Engineer: The target is a GAF domain-containing protein from Pseudomonas savastanoi.

Target sequence: MLRDTARAAVGAEGIAVVIENEGRCSYVAEDAVSPLWQGQSFLIDHCVSGWTMRHGETVAIRDVWLDPRIPQDAYAPTFVRSLVMVPIGRPVPFSALGAYWSDVRDHDPDTIKLLESLARLATIAIENARLTQARNRGAALRGCRQN

Starting minibinder: NEEEREEKREELKQKLSQLSALFASGGSMKTIIELLEEIEELAEEVSDPEDPDFFLEYFDAFIRFISLEQ

The two are predicted to dock like this:
Amino acid sequence: MLRDTARAAVGAEGIAVVIENEGRCSYVAEDAVSPLWQGQSFLIDHCVSGWTMRHGETVAIRDVWLDPRIPQDAYAPTFVRSLVMVPIGRPVPFSALGAYWSDVRDHDPDTIKLLESLARLATIAIENARLTQARNRGAALRGCRQN
Amino acid sequence: NEEEREEKREELKQKLSQLSALFASGGSMKTIIELLEEIEELAEEVSDPEDPDFFLEYFDAFIRFISLEQ
Repeated sequence: MLRDTARAAVGAEGIAVVIENEGRCSYVAEDAVSPLWQGQSFLIDHCVSGWTMRHGETVAIRDVWLDPRIPQDAYAPTFVRSLVMVPIGRPVPFSALGAYWSDVRDHDPDTIKLLESLARLATIAIENARLTQARNRGAALRGCRQN
Repeated sequence: NEEEREEKREELKQKLSQLSALFASGGSMKTIIELLEEIEELAEEVSDPEDPDFFLEYFDAFIRFISLEQ
């Protein structure tokens, strides 16, 4: 059996990437055993990923039904009972990485460390991608690579 | 120091290959965390705003890993 995804490495039933856009949390990517929120957006003040990005802090939730930060209507149709959300981006986070489970659990510190390490590496990779895009736009304006 | 930076770039390439192998084989979470921390430190040391293509070439698998792209 080949396991080469973030979800498999974390041991989660779902993983999602969220970006901040104009005061909303947009769920832009996911790998999950059943659908979560890909393609949807929520007000930043009404989602756990928004809290994570605004505070720059990891959130670990043992039971989503007991945490007041959870929008119950959005979570009720999903398998999710517990989650970890980590911020991406510095000095002010602009994204978050979420991992989700179908049971109530106390999250293993190593699981949290793994997610935080992935988020820091994602931050570096995104920073470098932005610099390459800016350079490529400049080169296209000066060269014959326009389309 | 350019020689020192180039040596660290080669080390980073090797560690990214090790990370990919760990994911494929289901390596322990502790081992993966240690390798990620080493990769992060090297990436910070070799990061160059004037030459970001090095990182994009070797981080493409990581971007796909976190599902930012298809």

Analyst: All structures and outcomes here are computed predictions, untested by experiment.

Engineer: The first trial changes binder Glu40 to Lys. True or false: it binds about as well as the starting design?

Analyst: False; it is predicted to bind worse. Glu40, in the binder's second helix, forms a salt bridge with target Arg120. With Lys, the binder has no reliable placement, plausibly because attraction becomes repulsion. The start remains the working design.

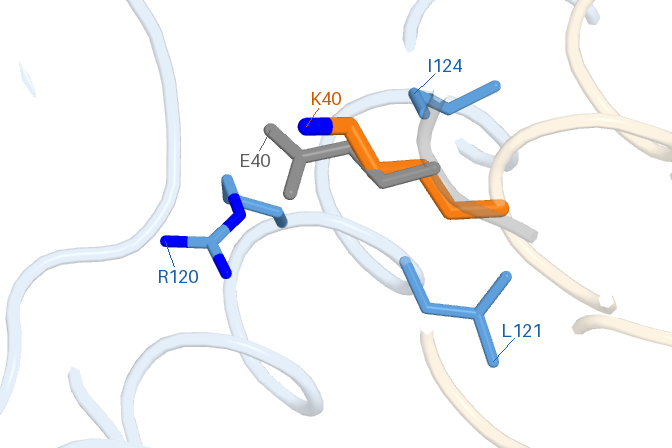
Glu40 to Lys near target Arg120, with the old side chain gray, the new one orange and target residues blue. Only one of the repeated predictions is pictured each time, with dashes for its possible hydrogen bonds; some don't hold up in repeat predictions, and the text doesn't count them.

Engineer: Do Leu36 to Glu and Phe65 to Met together tighten or loosen the modelled complex?

Analyst: Neither, so they are not kept. Leu36 rests against target Ser117 and Leu118. Glu gives up Leu118 but hydrogen-bonds to Ser117 and pairs with Arg120, perhaps an even trade. In the binder's third helix, Met65 retains Phe's contact with target Ala6 but loses Thr5.

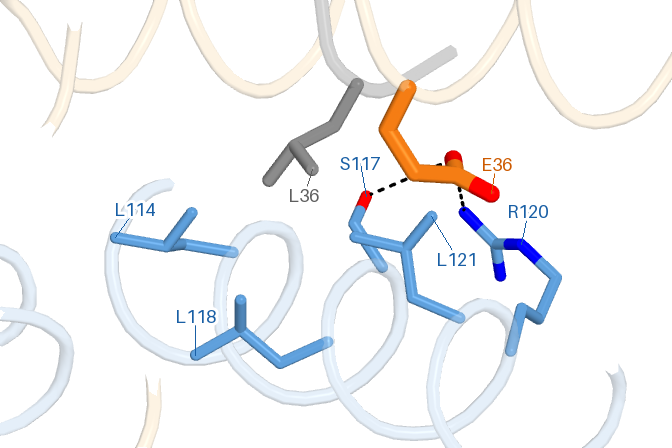
Leu36 to Glu near target Ser117, Leu118 and Arg120.

Engineer: Where does a variant with Glu40 to Asp, Phe62 to Tyr and Ile66 to Val land relative to the working design?

Analyst: Below it, with no dependable predicted pose. Shorter Asp may struggle to reach target Arg120. Tyr brings a hydroxyl to Phe62's nonpolar site on target Leu118, Leu121 and Ala122, while Val offers Ala122 less surface than Ile. Any of these could be responsible.

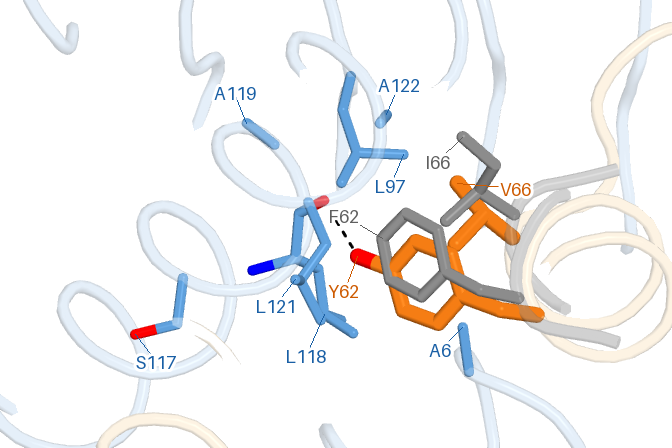
Phe62 to Tyr and Ile66 to Val near target Leu118, Leu121 and Ala122.

Engineer: Would Ile33 to Ala with Phe62 to Trp hurt binding?

Analyst: Yes, the pair is predicted to hurt, and the pose becomes uncertain. Ile33, in the second helix, covers target Asp110, Lys113 and Leu114. Ala may leave a gap there, or Trp may crowd Phe62's site.

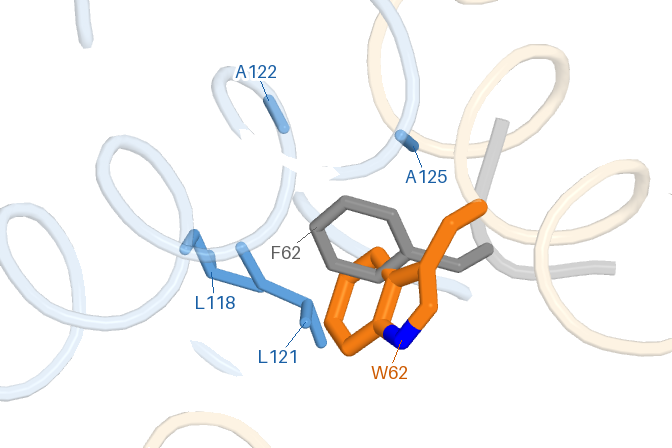
Phe62 to Trp near target Leu118, Leu121 and Ala122.

Engineer: Ile33 to Glu alone matches the working design. True or false?

Analyst: False; predicted binding is worse, with no convincing pose. Glu could in principle pair with target Lys113, but it would also neighbor Asp110 and cover Leu114 poorly.

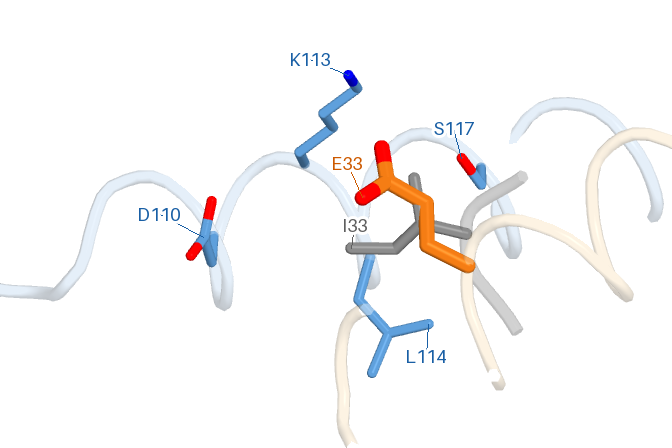
Ile33 to Glu near target Asp110, Lys113 and Leu114.

Engineer: Does Ser67 to Leu tighten or loosen the modelled complex?

Analyst: It tightens it, and this becomes the working design. At the end of the third helix, Ser only grazes target Ala29, while Leu brushes Ile15, Val17 and Leu97. Those nonpolar strand residues may prefer a greasy neighbor, though such light contacts explain little. The salt bridge from binder Asp53 to target Arg135 is lost, as is binder Phe65's packing against target Ala6.

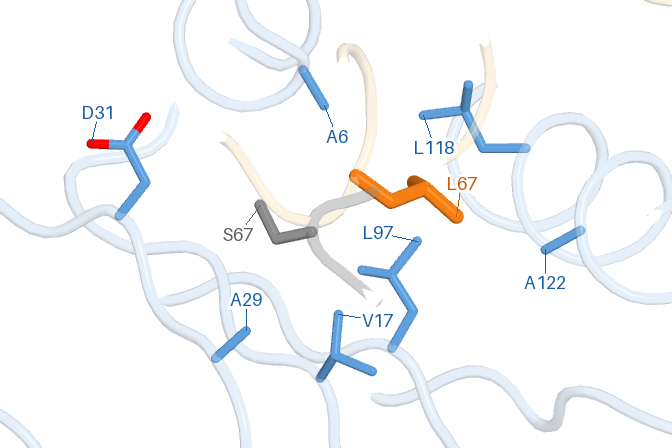
Ser67 to Leu near target Val17, Ala29 and Leu97.

Engineer: Where does Ile33 to Lys land?

Analyst: Far below the working design, with no trustworthy predicted pose. Since both charges fare badly here, the likely cause is losing Ile's nonpolar cover over target Leu114.

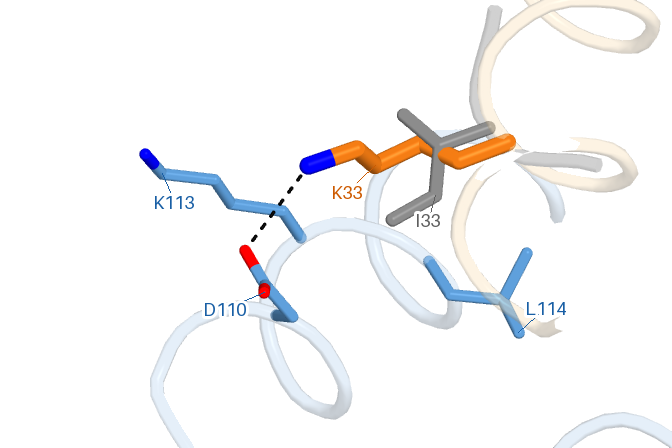
Ile33 to Lys near target Asp110, Lys113 and Leu114.

Engineer: Would Phe23 to Ala, Glu44 to Asp and Leu67 to Met hurt?

Analyst: Yes, predicted binding is far worse and the placement unclear. Ala removes the first-helix ring that lies against target Ala9. Asp shortens a side chain that pairs with target Arg90 and touches Ile124, and Met alters Leu67's light strand contacts. Their effects cannot be separated.

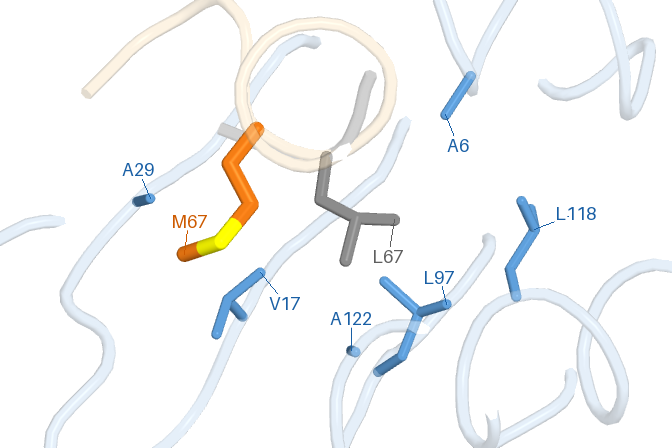
Leu67 to Met near target Val17, Ala29 and Leu97.

Engineer: Phe23 to Trp with Ile33 to Asp leaves binding about equal. True or false?

Analyst: False; it is predicted to be far worse, again without a settled pose. Trp may be too bulky beside target Ala9, but another charge at binder position 33 could be enough to explain it.

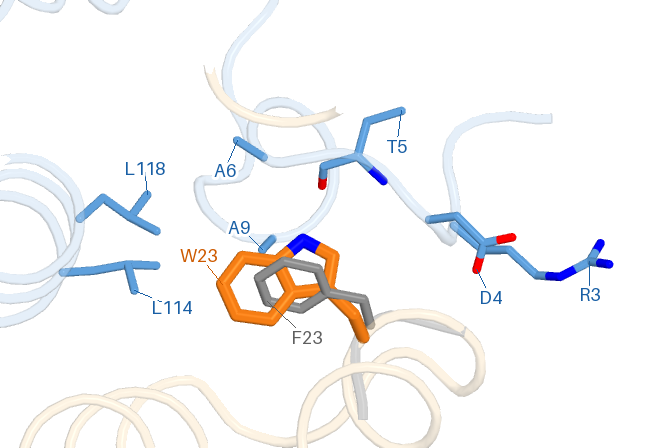
Phe23 to Trp near target Ala6 and Ala9, with the variant laid onto the earlier design's pose.

Engineer: Does Phe65 to Ala tighten or loosen the modelled complex?

Analyst: It tightens it greatly and is carried forward. Phe65 by now only skims target Asp4, and Ala makes no lasting contact, while binder Ile32 gains packing against target Leu114. Removing an underused ring may let the binder seat better, but the contacts don't account for so large a gain.

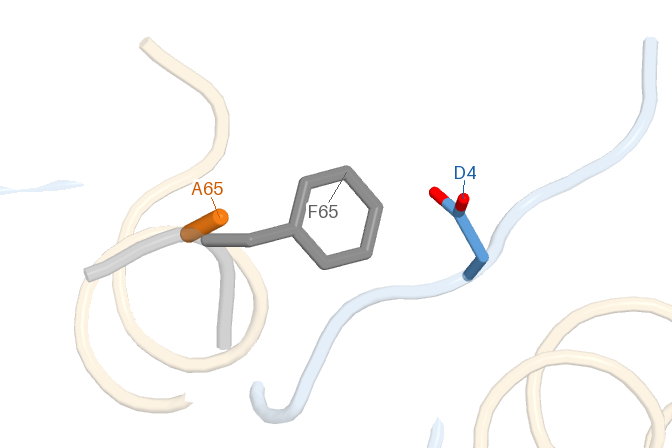
Phe65 to Ala near target Asp4.

Engineer: Where do Phe55 to Trp, Phe62 to Leu and Glu69 to Pro land together?

Analyst: Above the working design in the prediction, so all three stay. Neither third-helix Phe holds a steady contact going into this trial. In a shifted pose, Trp55 lies against target Ile124 and Asn128, and Leu62 against Leu121 and Ala122. In the binder's tail, Pro69 loosens contact with target Thr5 but removes a negative charge near Asp31. Binder Glu37 also gains a salt bridge to target Lys113. Better fit and less repulsion may both help, but no mutation is isolated.

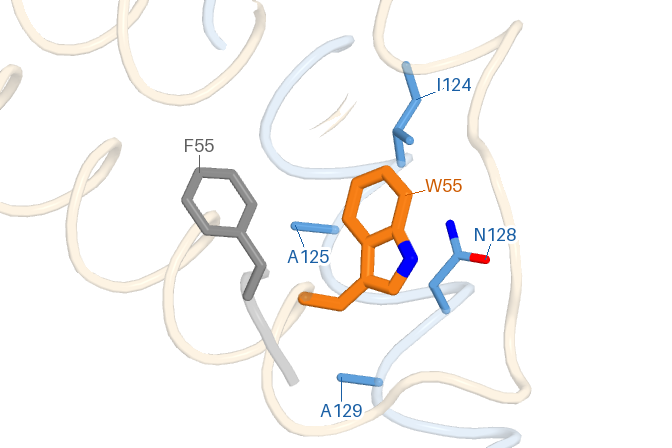
Phe55 to Trp near target Ile124 and Asn128, with the old binder laid onto the new pose.

Engineer: Would Glu37 to Asp with Glu50 to Asn hurt?

Analyst: No, it should help, and both join the working design. Asp37 gives up that salt bridge and only brushes target Ser117 and Arg120. In the loop after the binder's second helix, Asn50 hydrogen-bonds to target Arg130, where Glu had no steady partner. That bond may outweigh the loss, though neither mutation is tried alone.

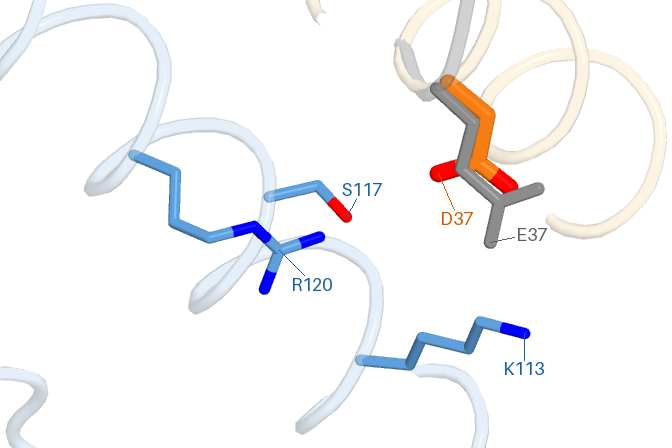
Glu37 to Asp near target Lys113, Ser117 and Arg120.

Engineer: Leu16 to Met, Met29 to Leu and Pro52 to Gly together leave binding about equal. True or false?

Analyst: False; predicted binding is far worse. Binder position 16 has no steady target contact either way. Met29, in the second helix, spans target Val10, Asp110, Thr111 and Leu114, whereas branched Leu reaches only the first two. Gly52 loses Pro's contact with target Ala129 and may make the start of the third helix floppier. Either loss could matter.

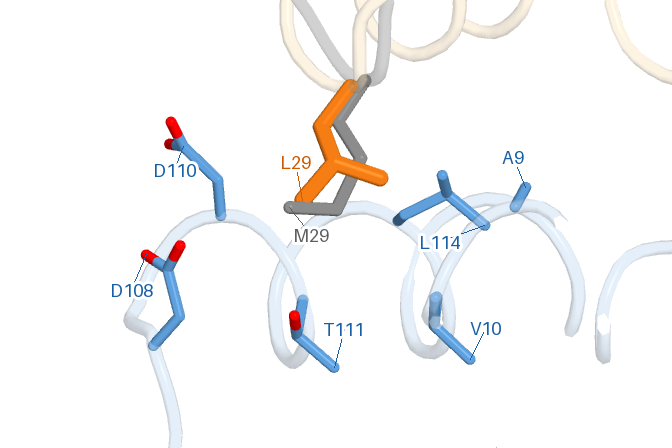
Met29 to Leu near target Val10, Asp110, Thr111 and Leu114.

Engineer: Do Ser47 to Glu and Leu67 to Tyr tighten or loosen the modelled complex?

Analyst: They loosen it greatly. Tyr67 packs against target Ile15, Val17 and Ala29 and hydrogen-bonds to Val17's backbone. But Glu47 loses the loop serine's hydrogen bond to target Asn128. Binder Asp48 also lets go of that residue, and binder Glu44 of target Arg90. The gains at one site apparently fail to repay losses at another.

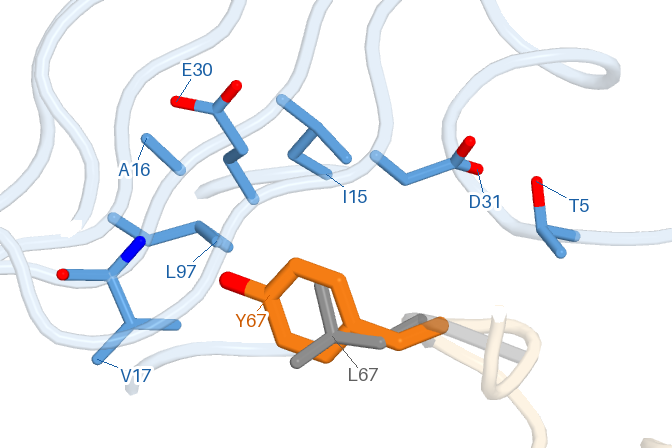
Leu67 to Tyr near target Ile15 and Val17.

Engineer: Where does Asp53 to Pro land?

Analyst: On par in the prediction, and it is not kept. Neither residue holds a target contact, and proline is often tolerated near the start of a helix, as here.

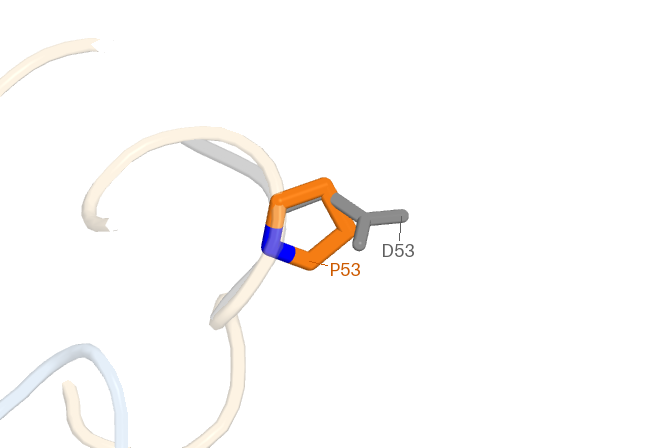
Asp53 to Pro, with no target residue close enough to draw.

Engineer: Would Leu36 to Glu with Leu67 to Arg hurt?

Analyst: Yes, it is predicted to hurt badly. Glu36 loses target Leu114 and this time forms no bonds to Ser117 or Arg120. Arg67 leaves the strand residues and pairs with target Asp4. That salt bridge seems a poor substitute for the nonpolar contacts, though either mutation could be at fault.

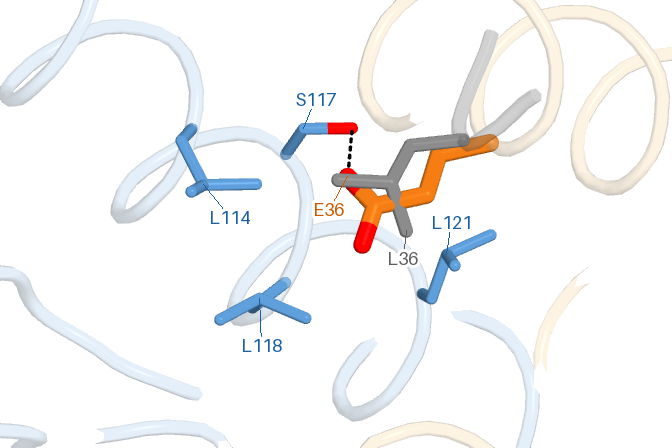
Leu36 to Glu near target Leu114, Ser117 and Leu118.

Engineer: Which design is best overall?

Analyst: The one carrying Glu37 to Asp, Glu50 to Asn, Phe55 to Trp, Phe62 to Leu, Phe65 to Ala, Ser67 to Leu and Glu69 to Pro. It has a confident modelled interface and is predicted to bind far better than the start.

Final sequence: NEEEREEKREELKQKLSQLSALFASGGSMKTIIELLDEIEELAEEVSDPNDPDFWLEYFDALIRAILLPQ

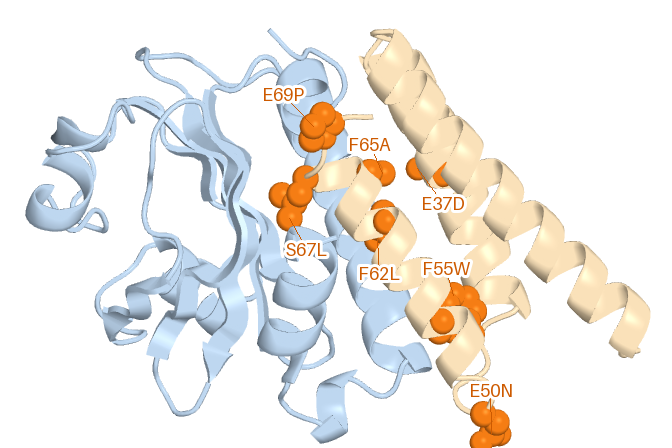
The final complex, target pale blue and binder pale orange, with side chains that differ from the start as orange spheres.

Engineer: What does this target want from a binder?

Analyst: The predictions favor nonpolar cover along the target helix from Leu114 to Ala129, supplied by binder Met29, Ile33, Leu36, Trp55, Phe59 and Leu62, with Phe23 against target Ala6 and Ala9. Beside that cover, they favor binder Glu40 and Glu44 facing target Arg120 and Arg90, and small polar Ser47 and Asn50 bonding to target Asn128 and Arg130. Several of these preferences rest only on contacts or combined mutations.

Single mutations give the clearest guidance: the predictions favor Ala over Phe at binder position 65 and Leu over Ser at 67, and disfavor either charge at 33 and Lys at 40.